Biochemist: The target is a MORN repeat variant from Lishizhenia, possibly just one domain of the protein.

Target: MKHLKFLTAVLLSTTLVACGSSDEKKENKTEEQSIDLASLPLKDTTDNNIYQEWYEGHKQIKIKGGLDKDGKRHGVWKFYDVDGKDRSITTYKNGLRHGHTVVYYPNGMLNYKGEYDNDSTVGEWKFYMPDGSISKIVNYDEEK

Starting binder: DPILDNLEFLFAQVKSSTSLSPEDKLKYFKWIMDQLKMLDNVDEEEVKKLYGETLAEYERVKAQ

This is the structural model for those sequences.
């Protein structure tokens, strides 16, 4: 659970295990982790309980979101494409999808949006074609 | 599941498209497969089926 800014801030003893980096490290540059990207974990949880997962190479965030006290997803979670564009934004409560969800196409246009009540689809869901036109609307409030 | 249904629809649209370049088709197929990996629904068998179909089509287009 700690490790957080250590990967973004500076040398803690572990950061300079990469002997080649310690030599210069006044530039204990943090965000790019100029030490040895191959040695950094692709999955990590910060001290303030934020989960982060990276694409291979550790240059682009893949998944980011908060955790509750039991380590379950909680709050707004964002998923990104390899080029840094948003892929999806979904709200969780104690490990279950609860609240709004929005998902995007690779071209950046809206794919769909809807709402969950503890992993159950509820309310109005709108799906779109890649050109932005409406594909379909489904309402899950009670009547099928 | 409306998300899985949407991914199935998108797969069919991309596969049959005559306006998308092969490179764009590969991008959409890979995106579909990534979305399928991130689903935490209970429809595991349907997810695996669509994933396999999408991968097969991805490889077919890539080999052209």
């Amino acid at each position: 659970m700690k490790h957080l800014k250590f990967l973004t801030a500076v040398l803690l003893s572990t950061t300079l295990v990469a002997c080649g980096s310690s030599d210069e490290k006044k530039e204990n540059k943090t965000e790019e982790q100029s030490i040895d990207l191959a040695s950094l974990p692709l999955k990590d949880t910060t001290d303030n309980n934020i989960y982060q997962e990276w694409y291979e190479g550790h240059k682009q965030i893949k998944i980011k979101g908060g955790l509750d006290k039991d380590g379950k997803r909680h709050g707004v979670w964002k998923f990104y494409d390899v080029d840094g564009k948003d892929r999806s934004i979904t709200t969780y409560k104690n490990g279950l999808r609860h609240g709004h969800t929005v998902v995007y196409y690779p071209n950046g246009m809206l794919n769909y949006k809807g709402e969950y009540d503890n992993d159950s689809t509820v309310g109005e869901w709108k799906f779109y074609m890649p050109d932005g036109s409406i594909s379909k609307i489904v309402n899950y409030d009670e009547e099928k | 599941d409306p998300i899985l249904d949407n991914l199935e629809f998108l797969f069919a649209q991309v596969k049959s498209s005559t306006s998308l370049s092969p490179e764009d088709k590969l991008k959409y197929f890979k995106w579909i497969m990534d979305q399928l990996k991130m689903l935490d629904n209970v429809d595991e068998e349907e997810v695996k089926k669509l994933y396999g179909e999408t991968l097969a089509e991805y490889e077919r287009v890539k080999a052209q």

What is the site like?

Structural biologist: It is mostly strands and loops, and the binder is a small helical protein of 64 residues. Every structure here, and every rise, fall or tie in binding, is computed rather than measured.

Biochemist: Each step changes the parent, our best design so far. The starting parent has no reliable pose, so no contacts can be assigned. Is binding up, down or flat after N6K, L10F, D40S and N41Q?

Structural biologist: Predicted down. There is still no dependable pose to explain why.

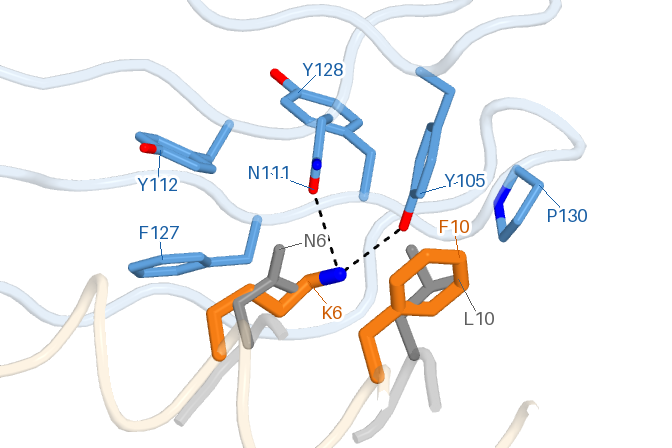
N6K and L10F near target Y105, N111 and F127, with old side chains gray, new ones orange and target residues blue. Only one of the repeated predictions is pictured each time, with dashes for its possible hydrogen bonds; the text follows the consensus of the predictions, so the two can differ.

Biochemist: Imagine the parent with P2L, I3S, N6E and K27G, all in helices. How would affinity compare?

Structural biologist: Lower, in the prediction, with placement still uncertain. Glycine may weaken helix 2, but that is a guess.

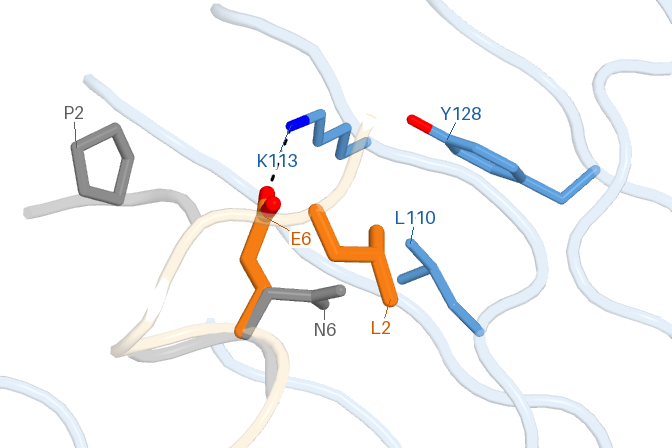
P2L and N6E with target L110, K113 and Y128, the old binder overlaid on the new pose.

Biochemist: Does a variant with P2L, K27N and Q35H gain or lose affinity?

Structural biologist: Neither, as modelled. It finds no clear pose, and the parent stays.

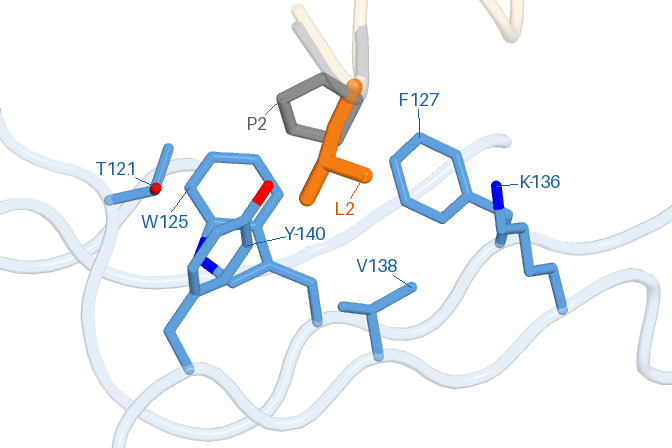
P2L with target W125, F127, V138 and Y140.

Biochemist: Take I3M, F9Y, L10M and Q13D, all in helix 1. Up, down or flat?

Structural biologist: Computed binding is down, with no trustworthy contacts to interpret.

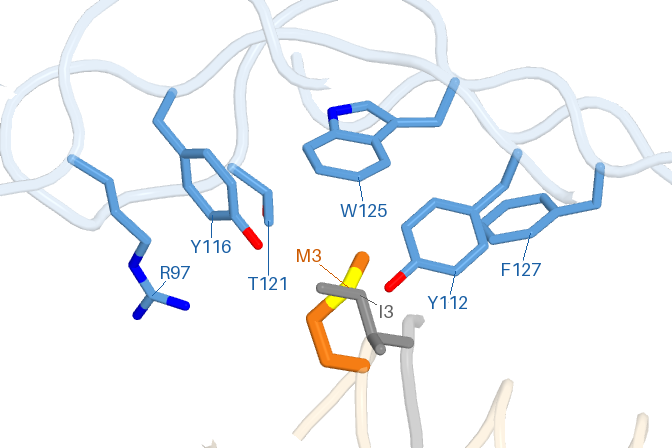
I3M with target Y112, W125 and F127.

Biochemist: How would affinity compare with I3L, Q35W, M38E and N41Y?

Structural biologist: It is predicted to be roughly unchanged. The added aromatics bring no settled pose, and we keep the parent.

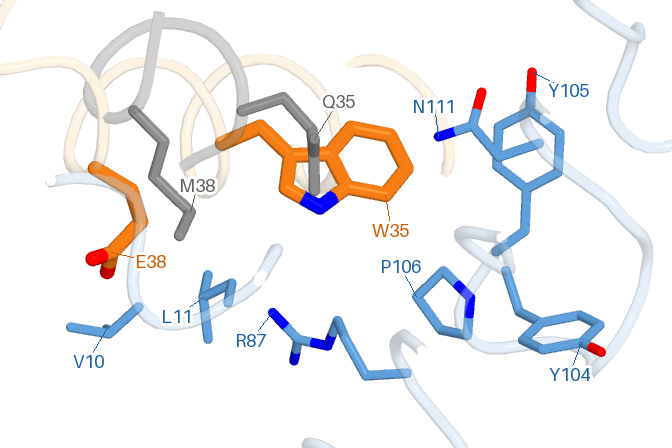
Q35W and M38E with target R87, Y104 and Y105.

Biochemist: Is it a gain or a loss with P2W, Y28V, Q35Y and D40H?

Structural biologist: A predicted loss. Where the binder sits remains unresolved.

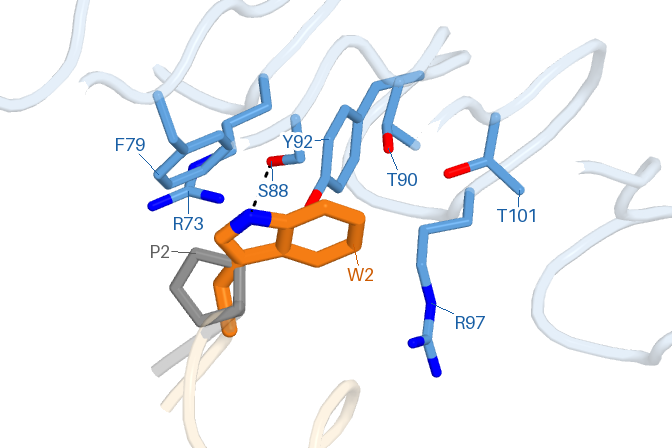
P2W with target F79, Y92 and R97, the old binder overlaid on the new pose.

Biochemist: What about P2I in helix 1, Q35E in helix 2, and L20W and D40E in loops? Which way does binding go?

Structural biologist: Sharply up in the prediction, making this the parent. A defined pose appears. Binder I2 nestles against target W125, F127, V138 and Y140, and W20 rests on target P130. E35 forms a salt bridge with target R87. E40 forms one with target R97 and hydrogen-bonds to target Y92, though it lies near the target's like-charged D119. Covering a greasy patch while pairing acids with arginines probably helps, but no single change can take the credit.

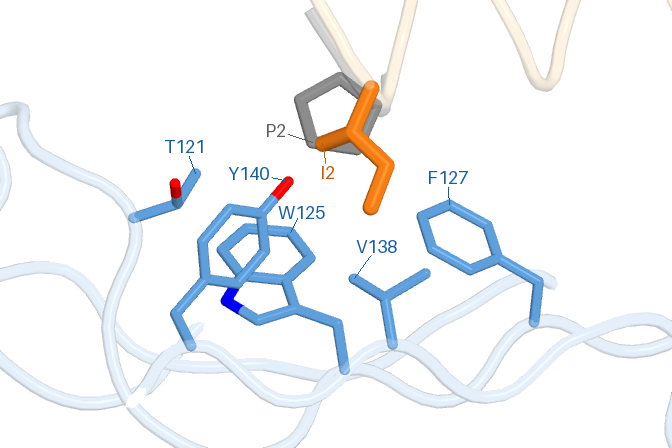
P2I with target W125, F127, V138 and Y140.

Biochemist: Binder I2 now covers that patch, L10 touches target Y105, and D34 grazes target R87. Y28 lies against target Y105, P106 and P130 and hydrogen-bonds to N107. How would I2V, L10I, Y28A and D34M compare?

Structural biologist: Predicted affinity is far lower, and the pose dissolves. I suspect Y28A, since alanine supplies neither the ring nor the hydroxyl, though the other changes may contribute.

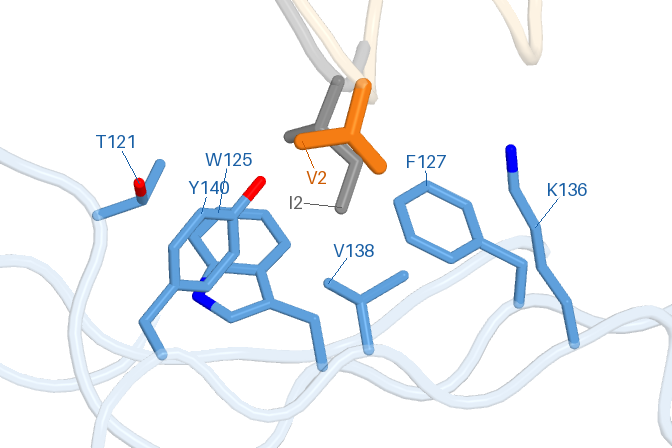
I2V with target W125, F127, V138 and Y140.

Biochemist: Binder E8 has no stable contact, W20 touches target P130, and E40 holds target R97 and Y92. Do E8R, W20M and E40Q gain or lose affinity?

Structural biologist: They lose it, as computed. R8 makes no lasting contact, M20 lets go of the proline, and Q40 only brushes the arginine. Binder W31 also shifts from target Y105 and N111 toward R87 and V103. Losing the salt bridge and the tryptophan's broad surface could both matter.

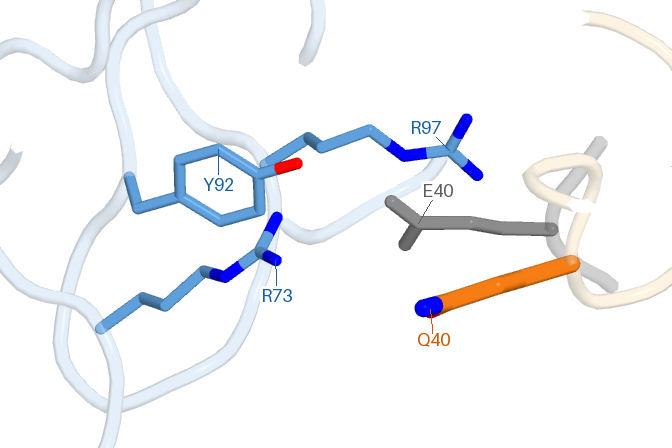
E40Q with target R73, Y92 and R97.

Biochemist: With I2 on its patch, F9 on target M129 and E35 paired with target R87, is binding up, down or flat after I2V, F9Y and E35D?

Structural biologist: Far down, the prediction says. V2 stays on the aromatics and touches target T121 but loses V138. Y9 moves to target K136, and D35 hardly reaches R87. Each change looks conservative, yet shorter side chains and an added hydroxyl seem to spoil the fit.

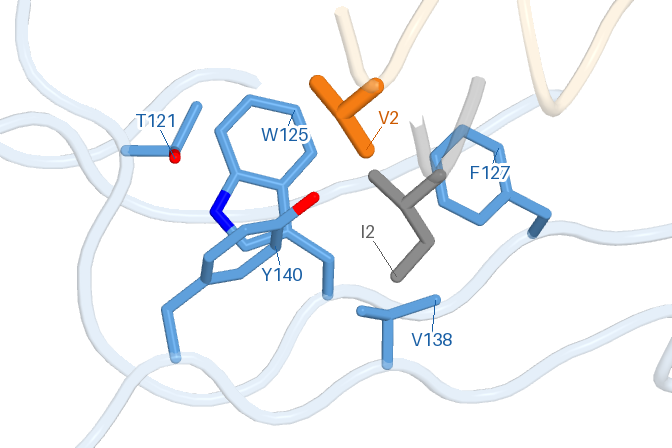
I2V with target T121, W125, F127, V138 and Y140.

Biochemist: Binder Y28 lies by target P106, E35 and E40 pair with arginines, and N41 hydrogen-bonds to target D119. Imagine Y28G, E35I, E40N and N41K. How would affinity compare?

Structural biologist: Much lower, as modelled, with no reliable pose. Removing the tyrosine and both acids together probably strips away too much for a lysine near D119 to compensate.

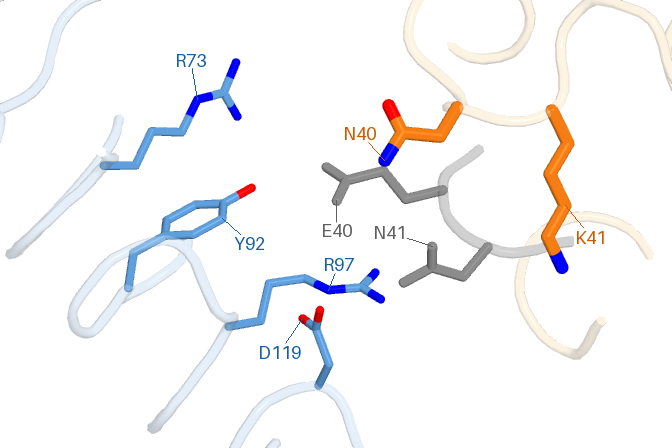
E40N and N41K with target R73, Y92, R97 and D119.

Biochemist: The parent still has I2 on the patch, F9 on target M129 and N41 on target D119. Gain or loss with I2F, F9K and N41V?

Structural biologist: A large predicted loss. F2 keeps much of the patch but trades target W125 for K136. K9 hydrogen-bonds to target S135 instead of covering the methionine, and V41, with no polar side chain, loses its partner. The new contacts apparently cannot replace the old.

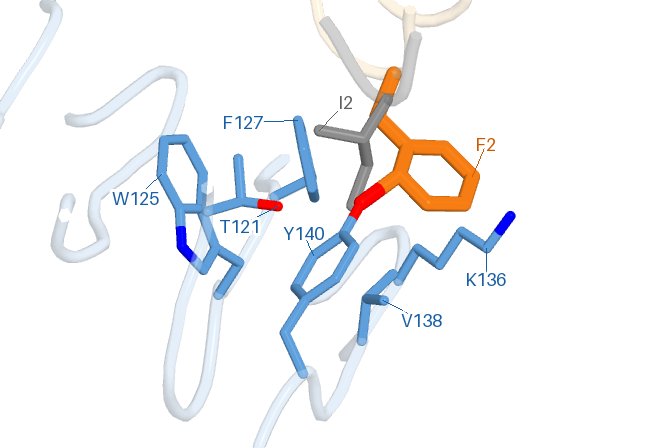
I2F with target W125, F127, K136, V138 and Y140.

Biochemist: Binder N6 hydrogen-bonds to target N111 and touches F127. W31 lies on target Y105, P106 and N111, near binder Y28, while N41 holds target D119. Up, down or flat after N6Y, Y28H, W31E and N41R?

Structural biologist: Steeply down in the prediction, and the pose is lost. Replacing both large aromatics, one with an acid, likely undoes the packing around target Y105 and P106. Tyrosine may also be too bulky at position 6.

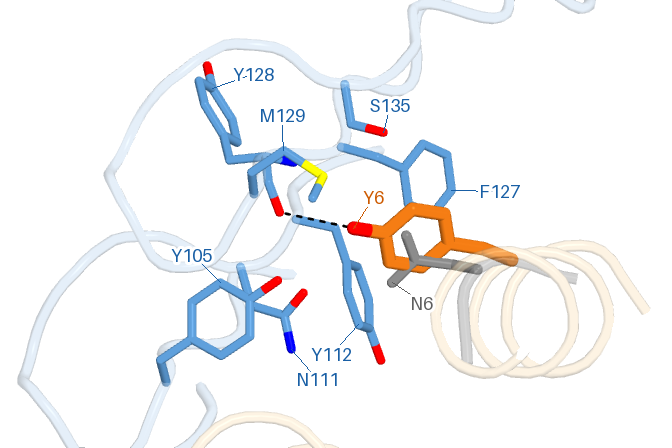
N6Y with target Y105, N111 and F127.

Biochemist: Binder L10 touches target Y105, D34 skims target R87, E35 pairs with that arginine, and L36 has no regular partner. How would L10I, D34E, E35M and L36I compare?

Structural biologist: Predicted affinity is higher, so this becomes the parent. M35 gives up the salt bridge but lies against target R87 and V103, and binder W31 gains a hydrogen bond to the backbone of target Y104. I10, E34 and I36 behave much like their predecessors. Arginine has a hydrocarbon stem as well as a charge, so methionine plausibly suits the spot, although its effect isn't isolated.

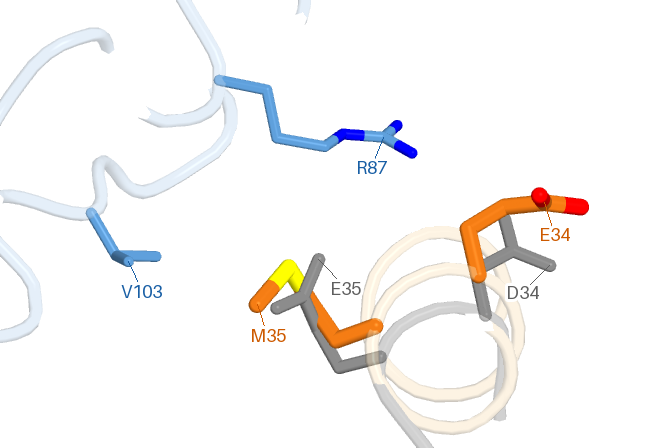
E35M and D34E with target R87 and V103.

Biochemist: Binder E8 and K37 have no consistent contacts, and Q13 just grazes target M129. Do E8R, Q13L and K37L gain or lose affinity?

Structural biologist: They gain it, as computed, and are carried forward. L13 settles on target M129 and P130, L37 brushes target L4, and R8 remains unengaged. Binder E34 now forms a salt bridge with target R87. Leucine against methionine and proline is a natural hydrophobic match and may explain part of the gain.

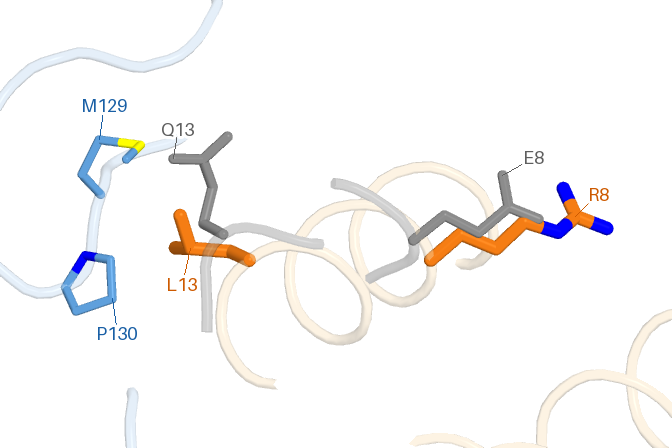
Q13L and E8R with target M129 and P130.

Biochemist: In this parent, I2 touches target F127, V138 and Y140, I10 touches target Y105, and Y28 keeps its packing and its bond to target N107. Where does binding go after I2M, I10L and Y28Q?

Structural biologist: Far down in the prediction, with no convincing pose. An earlier parent held its pose with leucine at 10, so I suspect the others, especially Y28Q: glutamine can hydrogen-bond but offers no ring.

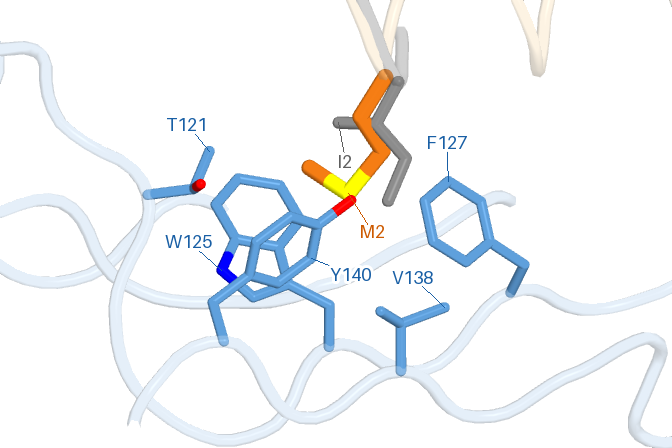
I2M with target W125, F127, V138 and Y140.

Biochemist: Which design is best overall?

Structural biologist: The parent that came from E8R, Q13L and K37L. It has a confidently modelled interface and is predicted to bind far better than the start.

Final binder: DIILDNLRFIFALVKSSTSWSPEDKLKYFKWIMEMILMLENVDEEEVKKLYGETLAEYERVKAQ

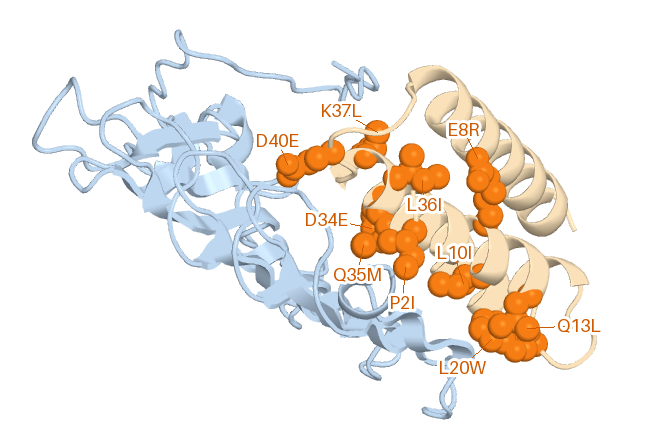
The whole final complex, target pale blue and binder pale orange, with side chains that differ from the start as orange spheres.

Biochemist: So what does this target want from a binder?

Structural biologist: The predictions favor a hydrophobic center with polar contacts around it. On binder helix 1, isoleucines at 2 and 3 cover the target patch of Y112, W125, F127, V138 and Y140, while N6 hydrogen-bonds to target N111. Nonpolar side chains at 9, 10 and 13, with loop residue W20, cover target Y105, M129 and P130.

On helix 2, they favor the large aromatics Y28 and W31 against target Y105 and P106, each adding a hydrogen bond. Target R87 takes a glutamate at 34 and a methionine at 35, and binder M38 rests on target F79. In the following loop, E40 pairs with target R73 and R97, and N41 with target D119.

Above all, they argue against replacing binder Y28: once there was a pose, every variant without it lost that pose. Designs also fared worse when they swapped out I2, made position 9 more polar, or removed the acid at 40. Since changes always came in groups, each of these preferences is an inference.